# Fitting a nanobody to lactoylglutathione lyase

How does a binder grip a surface where greasy side chains, strand backbone and acidic groups lie side by side? Covering nonpolar atoms is favorable, but polar groups that lose their water need new partners. That is the problem at this site on a bacterial lactoylglutathione lyase.

Target sequence: MKLKFNHIGIACENISEVIVFLESTFNIVSKSKIIYHENHGVDACLLTNDDGTNIELVSGKNIESFVKKKQFLYHSCWEVNNIETAIKNFCDNDAVLISEPKESLLFNNRKVAFLYTSVGILELLESE

Starting nanobody: QVQLVESGGGSVQPGGSLRLSCVVSGYTPKKYGIGWFRQVPGKGLEWVSGIFTPVDFTYYADSVKGRFTISQDNAKNTVYLQMNSLKPEDTAMYYCAAGSRYSKKGGDYSYWGKGTQVTVSS

Folding the sequences together gives this model.
């Protein structure tokens, strides 16, 4: 199974303040609107640096504990061809599914899922 | 020996509030899910809310969103269910359950408490 890195996820108390910081310190070439993900109960915004690196900013109830613990860099996202097959493979290797596959507006209704693993929280994003 | 003990049930008028507690003892894995379920006599078990304690991810049934809040105190091995704006339809025996992951399905949980009664009536 091939994995392609998509983005890092950053837990924010206030997305707009972090956007200002990133635009003042990085070379941001693309910024999405702030989008509410009902399926995960969070707001999210995707930025792209000039080297192609994607950064997702996330705020909301389900990530409040990360903000309080100052664990701002809280997930990474990897693209997979088949999300159900990938979930099975990760869970066979001691990962724990913590968010079932759901369509994501930020990623044009592509399915995403979250796993708790020994290397942190991984987000899987199904390929187009 | 894993034990789950619910407390905080009782009688309240419609619109009132109660906070349920689930104390977990003897559960050695540090990554676990806690689910709250409820049952009216003669009816099936209904999933209410859940939490995956390692990362504090919380989940709610549509019937309780905005009214109930699940939380945890890891130092006390306790999960709470704050129930606000209670309705007569919330009357049930409430059970907490523990497993290695979050699930809406009761069958995925290995350990269950004895339950605590919540009664909402005029």
């Amino acid at each position: 199974m091939k994995l392609k890195f998509n983005h890092i996820g950053i837990a924010c108390e206030n997305i707009s303040e972090v956007i200002v910081f990133l635009e003042s310190t990085f070379n941001i070439v693309s910024k999405s609107k702030i989008i509410y993900h009902e399926n995960h109960g969070v707001d999210a915004c995707l930025l792209t640096n000039d080297d192609g690196t994607n950064i997702e900013l996330v705020s909301g109830k389900n990530i409040e504990s990360f903000v309080k613990k100052k664990q701002f860099l809280y997930h990474s996202c990897w693209e997979v061809n088949n999300i159900e097959t990938a979930i099975k493979n990760f869970c066979d290797n001691d990962a724990v599914l913590i968010s079932e596959p759901k369509e994501s507006l930020l990623f044009n209704n592509r399915k995403v899922a979250f796993l708790y693993t020994s290397v942190g929280i991984l987000e899987l994003l199904e390929s187009e | 020996q894993v034990q789950l003990v619910e407390s905080g049930g009782g009688s309240v008028q419609p619109g009132g509030s109660l906070r349920l507690s689930c104390v977990v003892s003897g559960y050695t894995p540090k990554k676990y899910g806690i689910g709250w379920f409820r049952q009216v006599p003669g009816k099936g078990l209904e999933w209410v809310s859940g939490i995956f304690t390692p990362v504090d991810f919380t989940y709610y049934a549509d019937s309780v969103k905005g009214r109930f809040t699940i939380s945890q105190d890891n130092a006390k091995n306790t999960v709470y269910l704050q129930m606000n704006s209670l309705k007569p339809e919330d009357t049930a025996m409430y059970y907490c359950a523990a497993g290695s992951r979050y699930s809406k399905k009761g069958g995925d949980y290995s350990y269950w408490g004895k339950g605590t009664q919540v009664t909402v009536s005029s």

All structures and outcomes here are computed predictions, untested by experiment. Each mutant is built on the best design so far, the incumbent, and compared with it. Numbering runs sequentially along each chain, without an antibody scheme, and residues are the binder's unless marked as the target's.

## 1. P54Y+V55M+D56Y

Q: In CDR2, P54 rests on target Y116, V55 on target F66, Y116 and I121, and D56 on target S65. How does P54Y+V55M+D56Y fare?

A: It comes out behind in the prediction, with no reliable pose, so the starting design stays. Three larger side chains may crowd the loop.

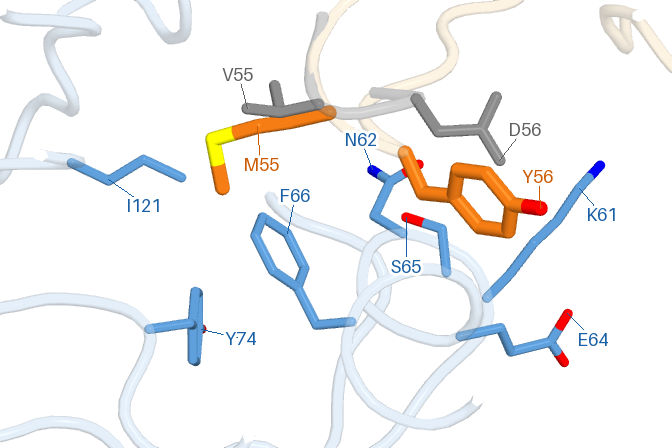
V55M and D56Y overlaid on the earlier pose near target S65, F66 and I121, with old side chains gray, new ones orange and target residues blue. In every panel, a dashed line is a polar contact in that particular model; a bond that most other predictions lack is treated as absent in the text.

## 2. F57L+Y102I

Q: F57 touches target N62, F66 and I98, while Y102 in CDR3 has no stable partner. What does F57L+Y102I do?

A: This mutant comes out ahead and becomes the incumbent. L57 keeps only target I98, and I102 forms a backbone-to-backbone hydrogen bond with that same residue. Isoleucine's preference for extended backbone may help, though neither swap is tested alone.

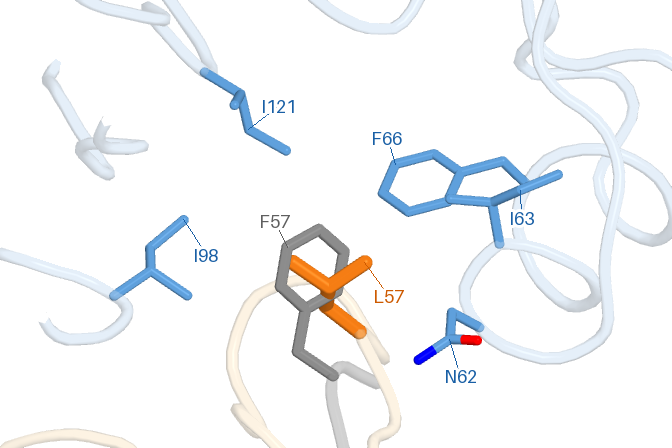
F57L beside target N62, F66 and I98.

## 3. L57A+R101L

Q: L57 leans on target I98. R101 in CDR3 lies against target L97, I98 and E100, forming a salt bridge with the last. What follows from L57A+R101L?

A: The prediction puts it far behind and cannot place it with confidence. Lost packing, the lost charge pair or both could be responsible.

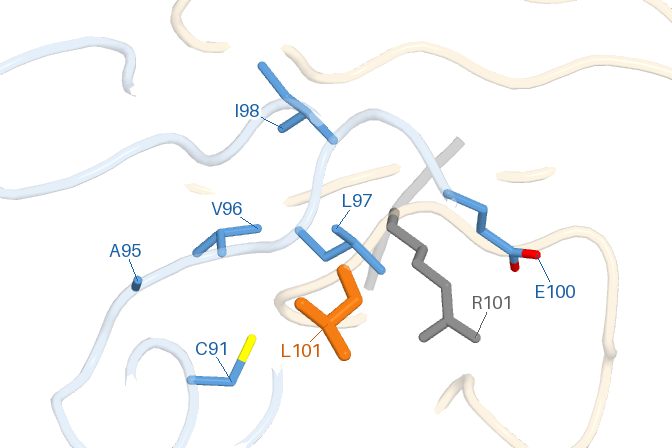
R101L near target L97, I98 and E100.

## 4. P54V+V55L+I102V

Q: P54 meets target Y116, V55 meets target F66, Y116 and I121, and I102 pairs with the backbone of target I98. Where does P54V+V55L+I102V land?

A: Ahead, and all three swaps carry forward. V54 still touches target Y116, L55 covers target I98, Y116 and I121, and V102 keeps the backbone bond. These modest aliphatic changes plausibly refine the hydrophobic fit.

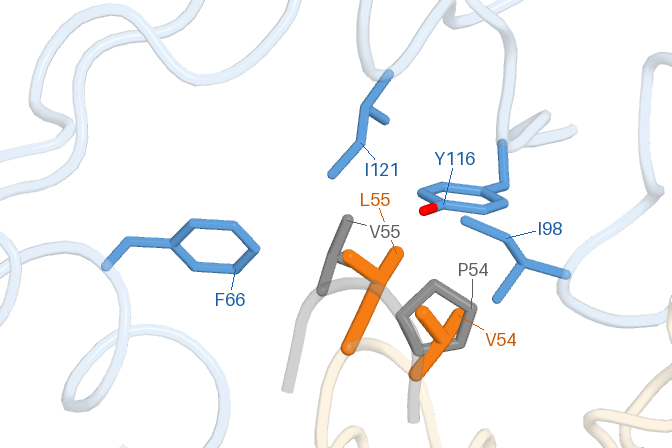
V55L and P54V with target F66, I98, Y116 and I121.

## 5. K30R+L55Y+R101Y

Q: K30 in CDR1 makes a salt bridge and a hydrogen bond with target D94 and touches target V96. L55 covers target I98, Y116 and I121, and R101 now lies on target L97 and S99. What about K30R+L55Y+R101Y?

A: It falls far behind, without a dependable pose. Rigid tyrosine rings may fit poorly where more flexible chains sit.

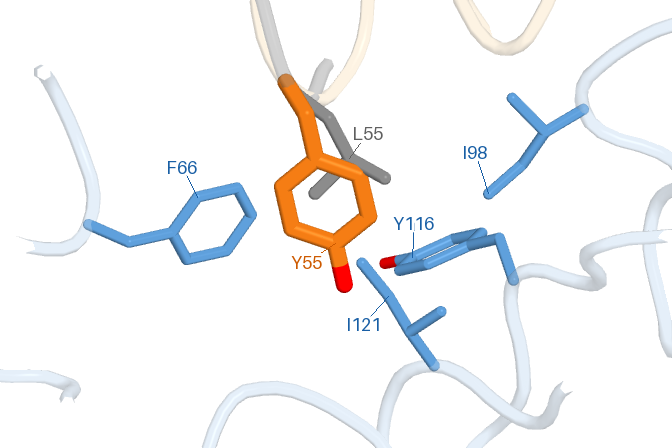
L55Y among target I98, Y116 and I121.

## 6. Y32E+R101Q+S103V

Q: Y32 in CDR1 contacts target V96 and Y116, R101 contacts target L97 and S99, and S103 grazes target E100. How does Y32E+R101Q+S103V compare?

A: The mutant comes out far behind, and its placement is uncertain. Adding an acid while removing a positive charge probably suits this partly acidic surface badly.

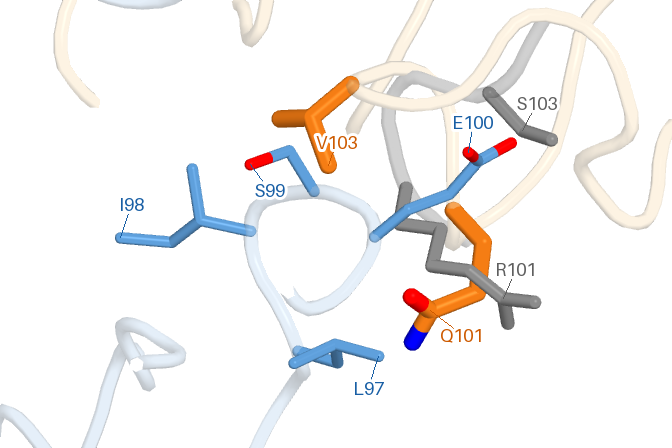
R101Q and S103V overlaid on the earlier pose by target L97, S99 and E100.

## 7. V54F+Y59P+S103Y

Q: V54 touches target Y116, and S103 brushes target E100. Y59 in CDR2 lies against target N39 and H40, hydrogen bonding to the histidine. What comes of V54F+Y59P+S103Y?

A: In the prediction it ends far behind, with no trustworthy pose. Proline may distort the backbone, or the new rings may lack room.

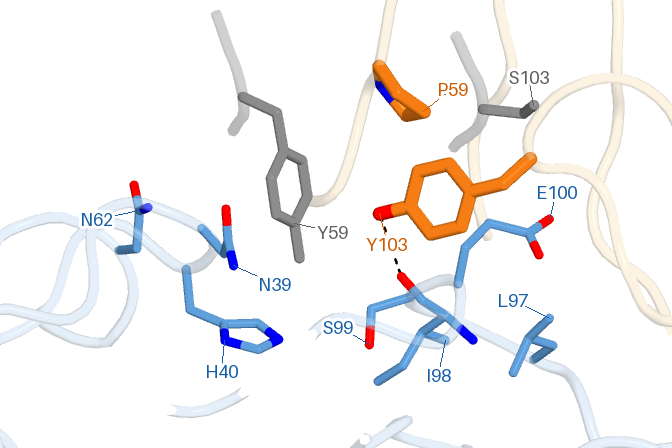
S103Y and Y59P with target N39, H40 and E100.

## 8. L55P+Y59W+K104D

Q: L55 sits on target I98, Y116 and I121, Y59 sits on target N39 and H40, and K104 in CDR3 is near the like charge of target K102. How does L55P+Y59W+K104D do?

A: It comes out far behind, and no convincing pose emerges. Any relief of repulsion seems outweighed, perhaps by the proline or the bulky tryptophan.

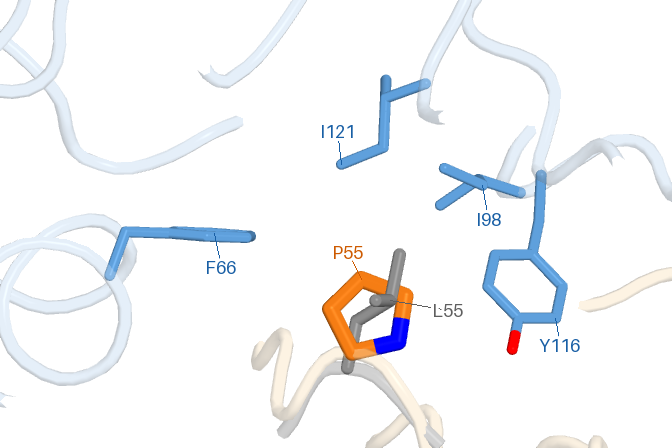
L55P overlaid on the earlier pose near target I98, Y116 and I121.

## 9. L55I+L57M+V102Y

Q: L55 has those same partners, L57 touches target N62 and I98, and V102 bonds to the backbone of target I98. What happens with L55I+L57M+V102Y?

A: This one lands far behind and cannot be reliably placed. Tyrosine at 102 might disfavor backbone pairing, but the starting design has a pose with it, so the CDR2 swaps may matter too.

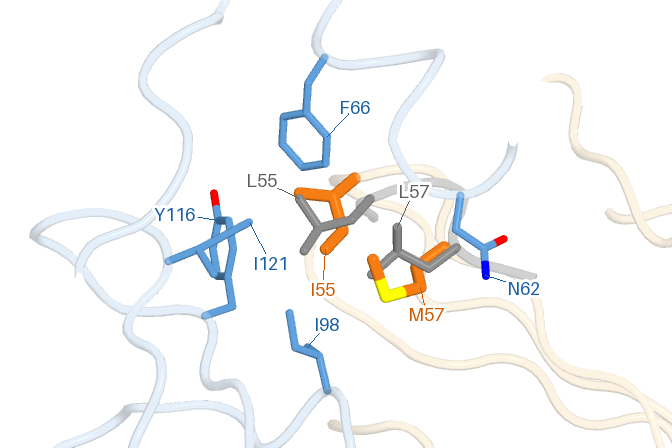
L55I and L57M beside target N62, I98 and Y116.

## 10. G33I+T53G+S100R

Q: G33 in CDR1 and T53 in CDR2 have no lasting contacts, and S100 in CDR3 only skims target V96 and L97. What does G33I+T53G+S100R bring?

A: It comes out ahead and takes over as incumbent, in a shifted pose. I33 rests on target V96, while G53 has no stable partner. R100 lies against target C91 and D94, forms a salt bridge with that aspartate, hydrogen bonds to its backbone, and pairs backbones with target L97.

Elsewhere, Y59 gains a hydrogen bond to the backbone of target I98, R101 a salt bridge with target E84, and V102 a backbone bond with target L97. K30 loses its salt bridge, and both K30 and Y32 leave target V96. The new polar network probably outweighs these losses, though no single swap can take the credit.

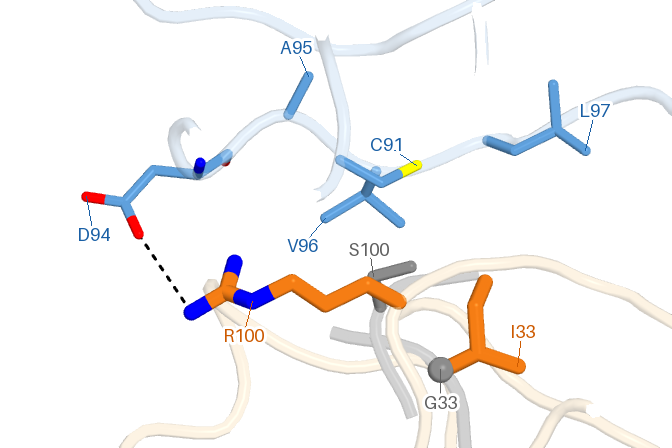
S100R and G33I near target D94, V96 and L97, with the old binder overlaid on the new pose.

## 11. F52G+L55I

Q: F52 in CDR2 spans target V96, I98 and Y116, and L55 now touches only target Y116. Where does F52G+L55I stand?

A: Far behind, with no credible pose. Removing the ring likely leaves a hydrophobic gap, although L55I may contribute.

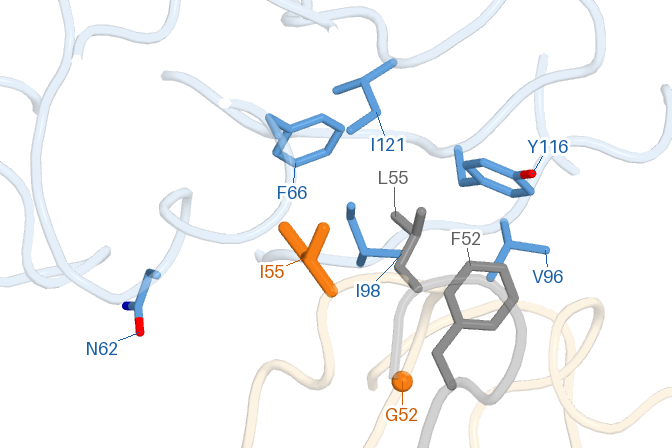
L55I and F52G with target V96, I98 and Y116.

## 12. K105D+D108Y

Q: Neither K105 nor D108, both in CDR3, touches the target consistently. What is the effect of K105D+D108Y?

A: The prediction puts it ahead, making it the incumbent. The new residues also lack steady partners, so contacts do not explain the gain.

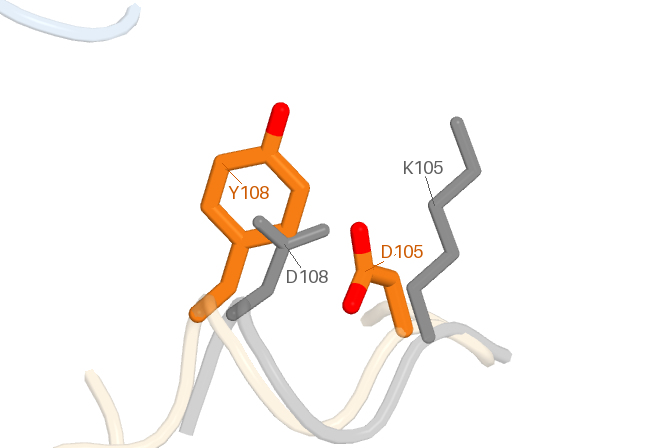
D108Y and K105D, with no target residue near enough to draw.

## 13. Y32L+S110A

Q: Y32 now has no regular target contact, nor does S110 in CDR3. How does Y32L+S110A turn out?

A: It comes out about level, and the incumbent stays. Neither new residue engages the target, and S103 gains a hydrogen bond to target E100 without evident benefit.

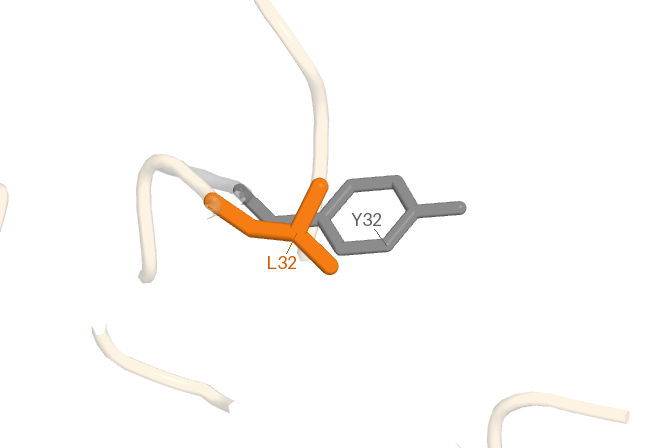
Y32L, with no target residue in drawing range.

## 14. I33N+L57F

Q: I33 covers target V96, and L57 covers target I98. What results from I33N+L57F?

A: The mutant drops far behind and has no reliable pose. Polar asparagine is probably a poor partner for valine, though restoring F57 could also crowd the shifted interface.

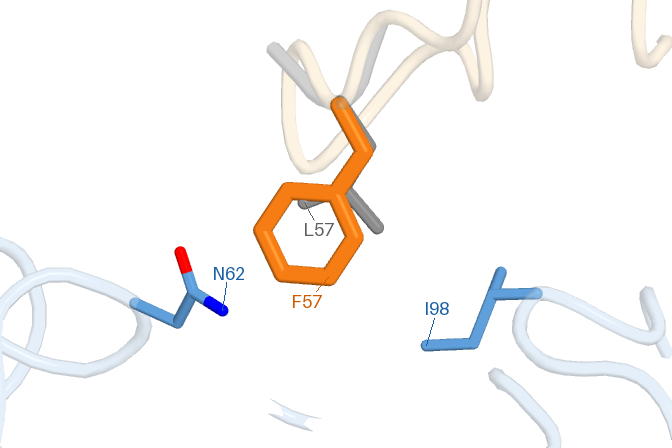
L57F overlaid on the earlier pose beside target N62 and I98.

## 15. F52T+L55F+R101S

Q: F52 spans target V96, I98 and Y116, and L55 touches target Y116. R101 pairs with target E84 while lying on target I87 and L97. How does F52T+L55F+R101S fare?

A: It comes out far behind, its placement unresolved. Losing a ring at 52, gaining one at 55 and removing a salt bridge are all plausible causes.

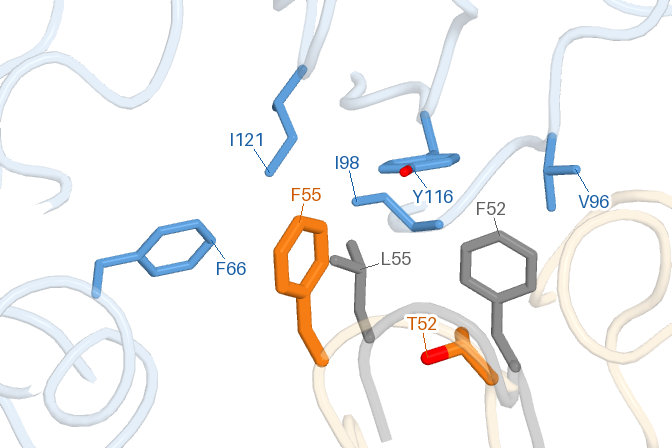
L55F and F52T near target V96, I98 and Y116.

## 16. L55W+V102N

Q: L55 touches target Y116, while V102 pairs backbones with target L97 and rests on target I98 and S99. What does L55W+V102N do?

A: The prediction leaves it far behind. Yet W55 reaches target F66, I98, Y116 and I121, N102 keeps the pairing and hydrogen bonds to the backbone of target I98, and S103 bonds to target E100. These contacts do not explain the loss, which might reflect strain or the cost of burying asparagine.

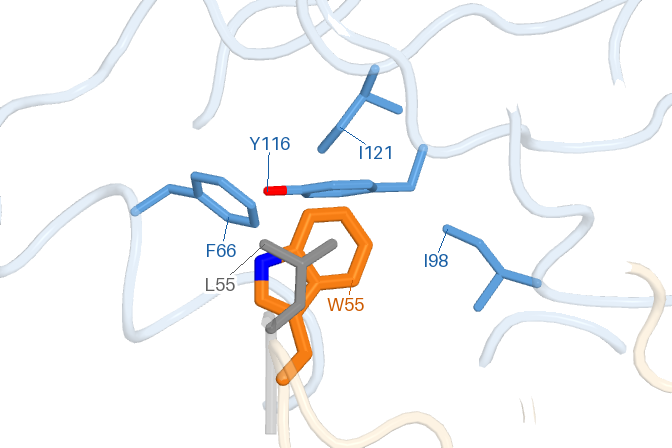
L55W among target F66, I98, Y116 and I121.

## What this target wants

The best design is mutant 12, carrying G33I+T53G+P54V+V55L+F57L+S100R+Y102V+K105D+D108Y. It comes out far ahead of the start, with moderate confidence in its predicted interface.

Its sequence: QVQLVESGGGSVQPGGSLRLSCVVSGYTPKKYIIGWFRQVPGKGLEWVSGIFGVLDLTYYADSVKGRFTISQDNAKNTVYLQMNSLKPEDTAMYYCAAGRRVSKDGGYYSYWGKGTQVTVSS

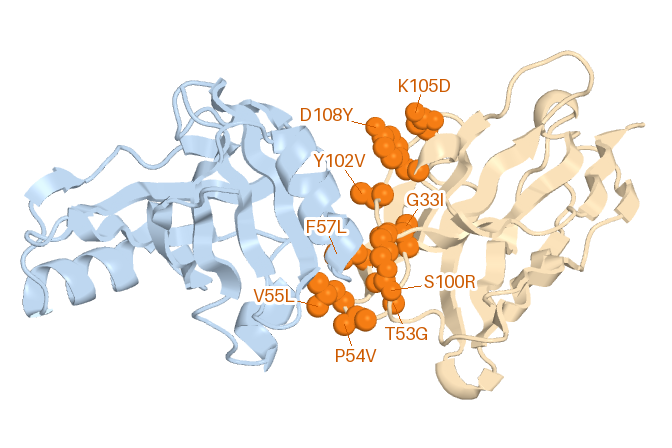
The whole final complex, with the target pale blue, the binder pale orange and side chains changed from the start as orange spheres.

The predictions favor a hydrophobic cover for target V96, I98 and Y116: an aromatic F52 surrounded by aliphatic I33, V54, L55 and L57. They also favor hydrogen bonds to the strand's backbone, from R100 and a compact V102 to target L97 and from Y59 to target I98. Arginines at 100 and 101 supply the charge to match target D94 and E84.

Mutants that remove F52 or R101, make 33 or 102 asparagine, introduce proline into CDR2 or put rings at 54 or 55 all come out behind, as do both with isoleucine at 55. Since every mutant combines swaps, these are patterns to avoid rather than proven effects of single residues.